The target was a sigma-70 family RNA polymerase sigma factor from Micrococcales, or possibly one domain of it. Sigma factors direct bacterial RNA polymerase to promoters.

Target sequence: MAPRLPEPHQRAGAVTPAPLETSTTTNTDAAFEDSARALAPALLGYFVRRVDPVEDAADCVSETLLVLWRQRDRLPASADEQRAWSFGVAKGVLANYRRGKVRRGALSEKLRAGLMREPSPGQQGDYEVLTSLAGLRQKDRELVMLIVWDGFGVTEAGALLGLSATAARTRYSRARKHLRASMEKQVG

Starting binder, a 66-residue minibinder: MSAEELKKKFEEILRKNPSDKTLDKLLFILYKAYKKGKITTEEQVEIHLDLDDAFEKLKKEKEDEE

In silico complex, binder last:
């Protein structure tokens, strides 16, 4: 199930200094396994759209989960906040991957095998959308992908990319117009 | 139901209750339809962008009335 967008109930810092209370009655290890299981499909979707070759996505998911494991005592309580935080980690992992720092690991073999059997969406539609996305600047393309397929609102996607809410709205509005024009030319 | 009919229905629902929660629900239903192969990638993207445009217009109209 694709994750839902965060609720706006996270306004003020009513945060207590005791992050350990964010876990259920179980130990943080058991709570992390549940969180990792819930996050893994979203993280895999993120990486398969951004890495080449696509089977490297499994290595990137594994690295992301390892980083999250090391930080598990600081994980936010809500699923929406956990998801946003995990995508922040994933962004860093992707940067390291592009610099050649993510290693192929034996722990990822099952994920790689499953990924190679993943069914394709409609081939013609995927090609035309991918061509249209390639015409955008990298940050604008990333903004669109975070919003359309990764389930973030415009403001949240902008924050992940270091944009103000106003800048994110402006860029997304322009990117939508560019994408729509590009897709209309390809259809006819 | 055609993709254009789906878009029209979703835009009407959004117009009746123009909130972030309504938009999020519609976009989630749209995403699930795409994942199940019921609409193409192009259809999913087009409808998503059109819903975002419609919501932006509704918010802008509210601001201009102030």

The site was mostly helical, with nonpolar and aromatic side chains such as the target's V148, W149, Y172, L179 and M183 among charged ones such as E128, R176 and R180. The binder faced it mainly with its third helix, helped by its second. All structures and binding outcomes here were computed, and none was tested by experiment. Each mutant was compared with the working design, the best binder up to that point.

The first mutant swapped D to R at position 24, which had no steady target contact, and L to A at position 49, which lay against the target's R176 and L179. Predicted binding went down sharply. The binder could not be placed with confidence. Alanine probably left a gap, though the other swap may have contributed.

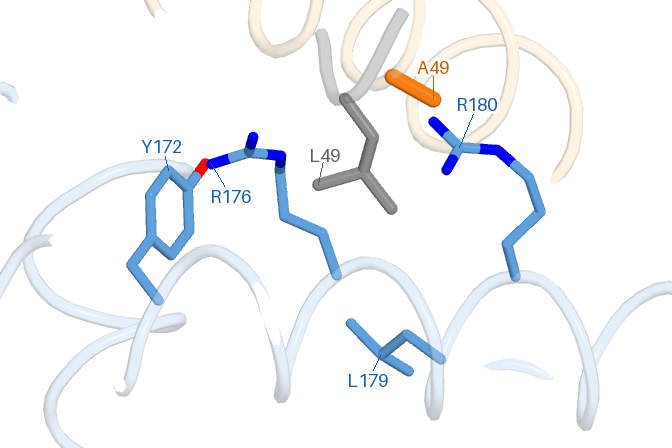
L to A at position 49, overlaid on the earlier pose near the target's Y172, R176, L179 and R180, with the old side chain gray, the new orange and target residues blue. Throughout, dashed lines are the polar contacts of just the one model drawn; the description keeps to bonds found in a majority of the models.

Next came E to K at position 56, where glutamate formed a salt bridge with the target's R176. Modelled affinity fell. Again no reliable pose emerged, plausibly because lysine put a positive charge beside an arginine.

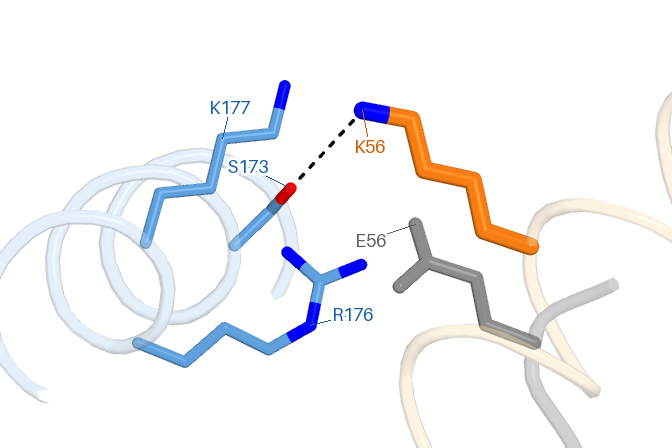
E to K at position 56, with the target's S173, R176 and K177.

Another mutant combined E to K at position 42, which touched the target's M183 and sat near the like-charged E128, with L to F at position 49, beside R176 and L179. The predicted interaction was greatly strengthened, and this became the working design. The binder's K42 paired with the target's E128, while F49 extended its packing to the target's Y172 and R180. Charge matching and fuller packing both probably helped, but their shares were not separated.

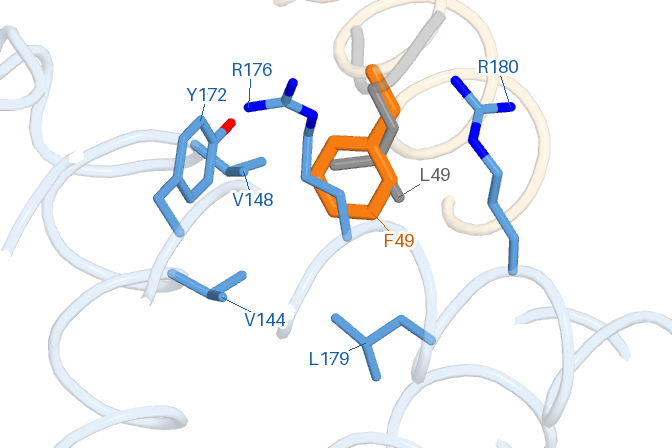
L to F at position 49, with the target's V148, Y172, R176, L179 and R180.

V to T at position 45, which rested on the target's V129 and W149, came with E to Y at position 46, which grazed R180 and M183. Computed binding stayed about level, and neither was kept. Threonine hydrogen-bonded to the target's W149 and tyrosine lay across R180, M183 and E184. The binder's Q44 lost its own bond to W149, perhaps offsetting the gains.

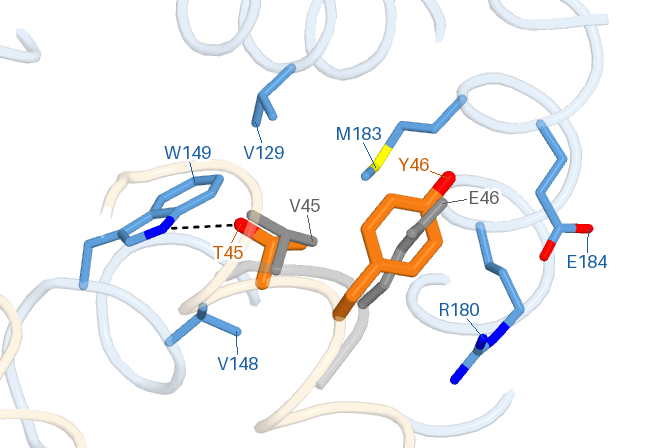
V to T at position 45 and E to Y at position 46, with the target's W149, R180, M183 and E184.

The binder was then modified through Y to V at position 31, which touched the target's W149, and D to W at position 50, which paired with R180. Its predicted affinity dropped. Valine no longer reached the target and tryptophan only brushed R180, so either loss could have been responsible.

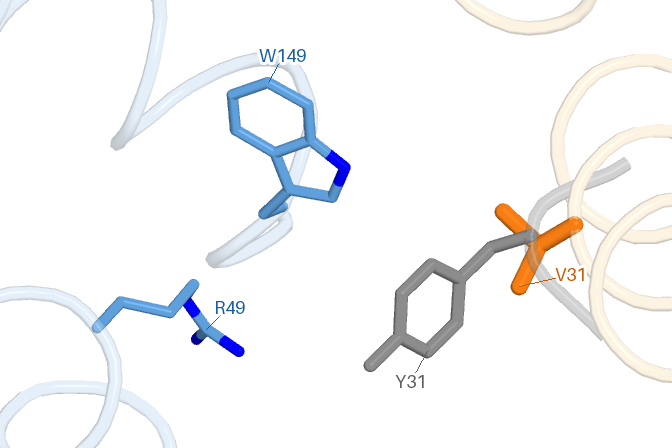
Y to V at position 31, with the target's R49 and W149.

The following mutant carried Q to T at position 44, D to E at position 52 and K to R at position 59. The glutamine had hydrogen-bonded to the target's W149, the aspartate to Y172 while touching R176, and the lysine had no steady partner. The modelled interaction was weakened. Glutamate kept its contacts, threonine and arginine made no lasting ones, and the pose shifted, taking the binder's Y31 off W149. No single swap could be blamed.

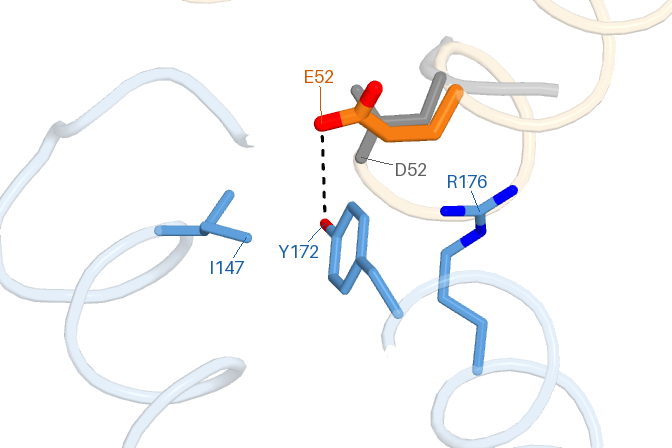
D to E at position 52, with the target's I147, Y172 and R176.

Y to F at position 31, K to I at position 42 and F to L at position 49 were tried together. These positions had met the target at W149, at E128 and M183, and around Y172 and L179, respectively. Predicted binding went down steeply. Phenylalanine still touched W149, but isoleucine traded the salt bridge for packing, and leucine held only R176. Lost charge pairing and thinner packing were the likely causes.

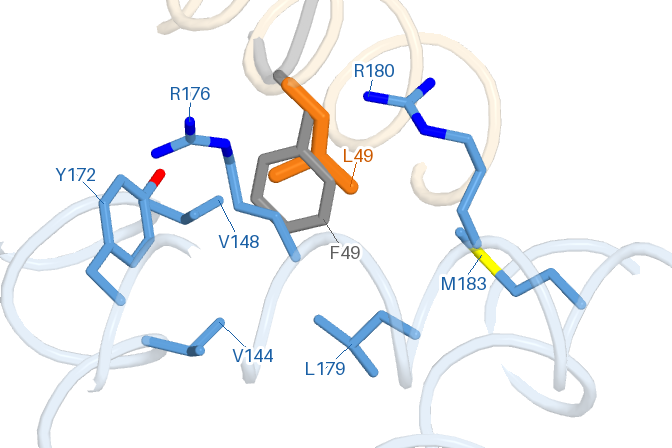
F to L at position 49, with the target's Y172, R176, L179 and R180.

Then came K to M at position 35, a second-helix residue with no steady target contact. Computed affinity rose, and the swap joined the working design. Methionine settled against the target's P41, a suitable partner for a flexible nonpolar chain. The binder's Y31 also gained the target's D150 and G151, suggesting a better-seated helix.

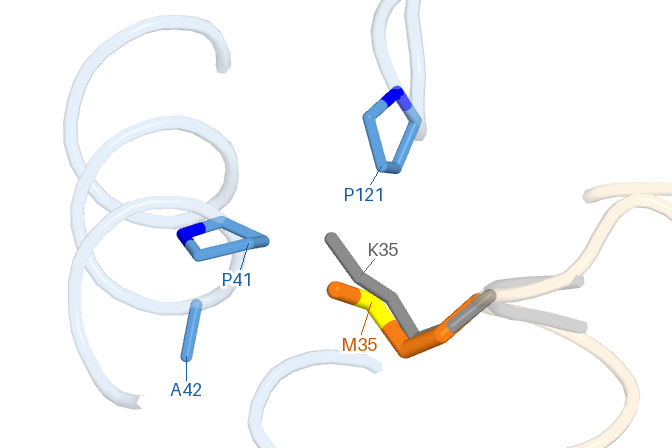
K to M at position 35, with the old binder overlaid on the new pose near the target's P41, A42 and P121.

F to Y at position 49, whose ring touched the target's V148, Y172, R176, L179 and R180, was paired with D to S at position 50, the partner of R180. The predicted interaction was much weakened. Tyrosine lost V148 and Y172, and serine made no lasting contact. The hydroxyl may have suited this largely nonpolar spot poorly, or the missing salt bridge may have mattered more.

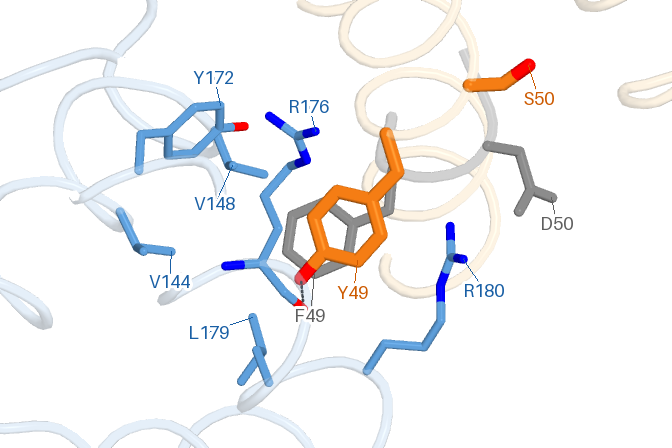
F to Y at position 49 and D to S at position 50, with the target's V148, Y172, L179 and R180.

H to T at position 48 replaced a residue that leaned on the target's I147 and V148 and hydrogen-bonded to Y172. Modelled binding stayed roughly put, and histidine was retained. Threonine only skimmed V148 and Y172, so the histidine's contacts were apparently dispensable.

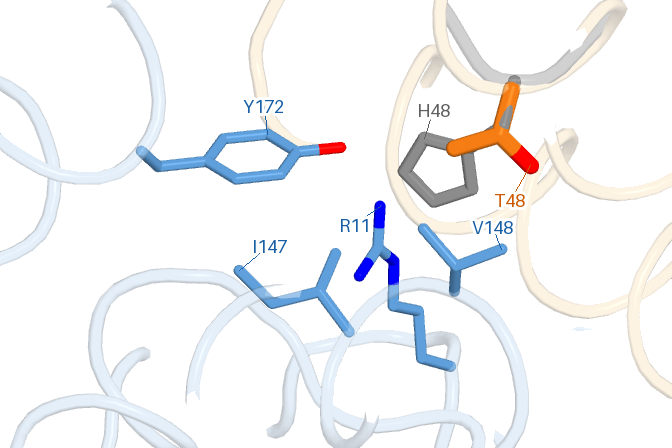
H to T at position 48, with the target's I147, V148 and Y172.

D to E at position 52 was then made alone. The aspartate had hydrogen-bonded to the target's Y172 and formed a salt bridge with R176. Predicted affinity fell sharply. Glutamate kept both interactions, so its own contacts did not explain the result. Its extra length may have nudged the helix, since contacts around the target's W149 rearranged.

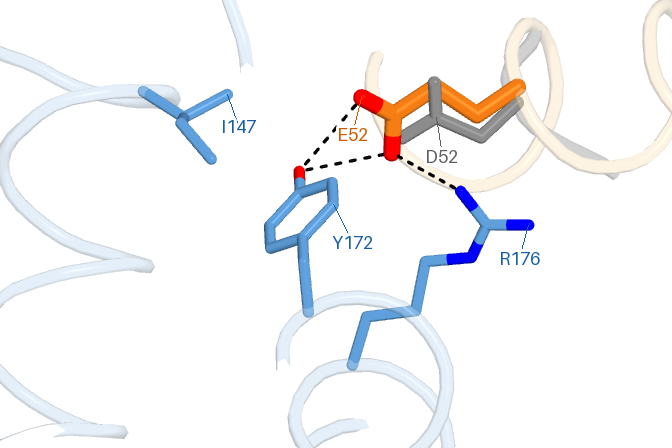
D to E at position 52, with the target's I147, Y172 and R176.

Another mutant brought together T to D at position 41, Q to T at position 44 and V to L at position 45. All three old residues touched the target's W149; threonine also bonded to D126, glutamine to the V148 backbone, and valine met V148 and M183. The computed interaction was strengthened, and all three swaps were carried forward. Aspartate gained a salt bridge with the target's R49 despite sitting near D126, threonine rested on W149, and leucine kept valine's partners. The new charge pair or leucine's bulk may have helped, but neither was isolated.

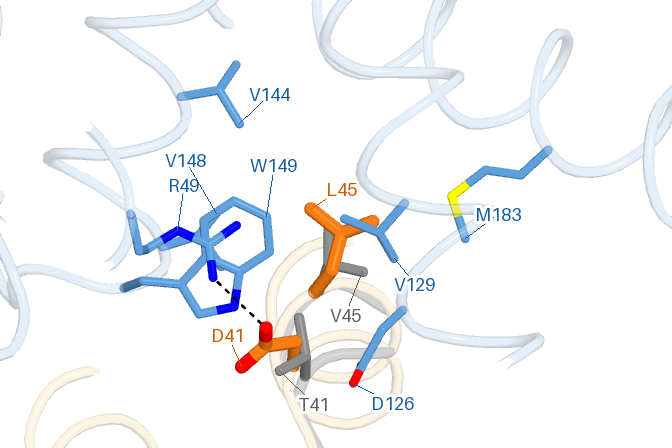
V to L at position 45 and T to D at position 41, with the target's R49, D126, V148, W149 and M183.

F to L at position 28, Y to F at position 34 and E to Q at position 56 followed. The old residues respectively grazed the target's G151, touched W149 and paired with R176. Predicted binding hardly moved, and the working design stood. Leucine had no steady contact, phenylalanine kept W149 and added P121, and glutamine only brushed R176. Lysine's earlier cost at position 56 thus probably reflected repulsion more than a lost salt bridge.

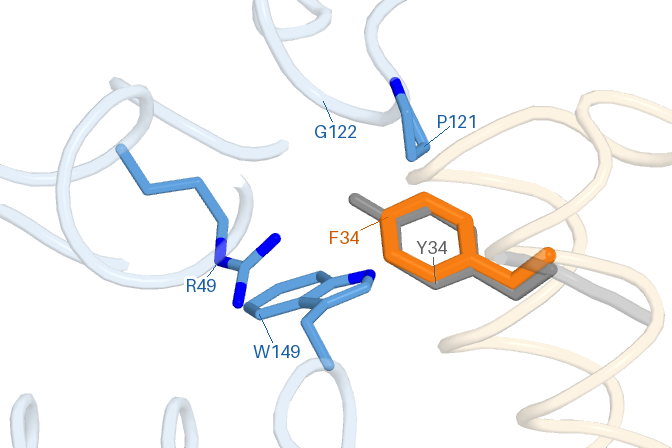
Y to F at position 34, with the target's P121, G122 and W149.

Y to F at position 34, against the target's W149, was also combined with K to R at position 59, which had no stable partner. Modelled affinity held about steady, and neither was adopted. Phenylalanine kept W149 and arginine stayed unengaged, suggesting the tyrosine's hydroxyl added little.

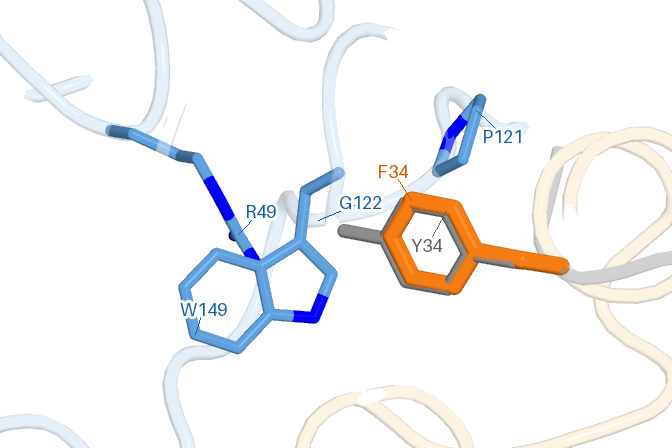
Y to F at position 34, with the target's R49, P121 and W149.

I to S at position 29 changed a residue with no steady target contact. The predicted interaction was essentially preserved, and the swap was left out. Serine made no contact either, as expected away from the interface.

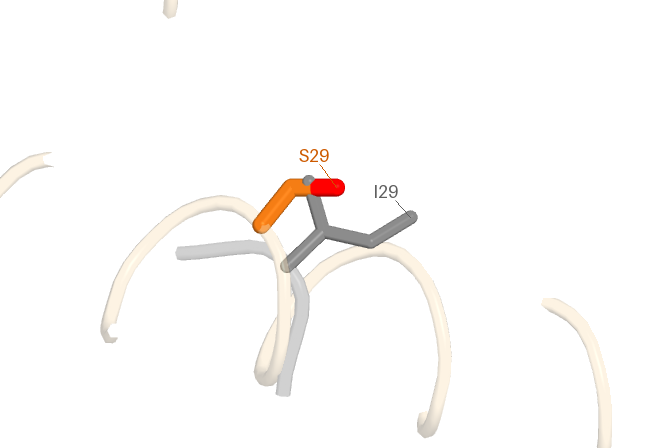
I to S at position 29, with no target residue near enough to draw.

F to M at position 49, which lay against the target's Y172, R176, L179 and R180, came with D to S at position 53 and E to A at position 56. Both acids had paired with R176, and the aspartate also with R180. Computed binding stayed about the same, leaving the working design unchanged. Methionine kept all but Y172, and the salt bridges at both acidic positions vanished. Flexible methionine probably filled enough of the space, and new contacts from the binder's Y34 to the target's P121 and G122 may have compensated.

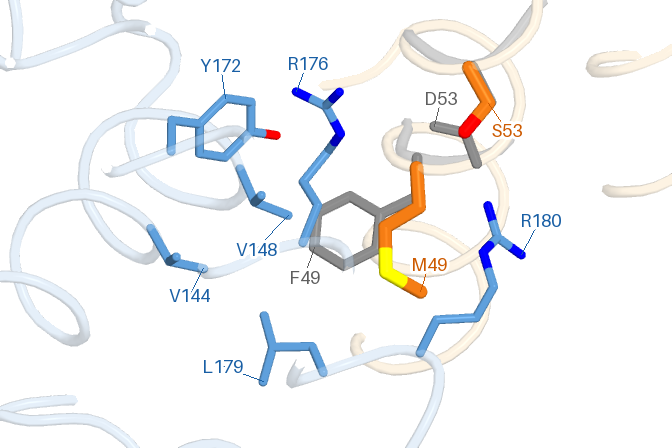
F to M at position 49 and D to S at position 53, with the target's Y172, R176, L179 and R180.

The best design overall carried M35, D41, K42, T44, L45 and F49. It had a confidently modelled interface and was predicted to bind far better than the start.

Final binder: MSAEELKKKFEEILRKNPSDKTLDKLLFILYKAYMKGKITDKETLEIHFDLDDAFEKLKKEKEDEE

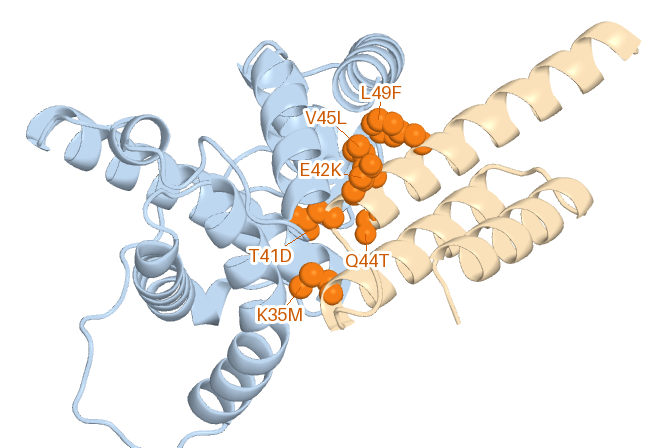
The whole final complex, with the target pale blue, the binder pale orange and side chains that differ from the start as orange spheres.

The predictions favored a nonpolar core bordered by matched charges. At binder position 49 they favored phenylalanine against the target's Y172, R176, L179 and R180, with methionine tolerated; alanine, tyrosine and a return to leucine appeared in much poorer mutants, always alongside other swaps. The target's W149 was best served by the binder's Y31, T44, L45 and an aromatic ring at 34, and the target's P41 by methionine at 35.

Among charges, the predictions favored the binder's K42 opposite the target's E128, and aspartates at 41, 50 and 52 opposite the target's R49, R180 and R176, respectively, although only position 52 was tested alone. Binder positions 48, 53 and 56 accepted neutral replacements. The clearest things to avoid were a positive charge at 56 and lengthening the aspartate at 52 to glutamate.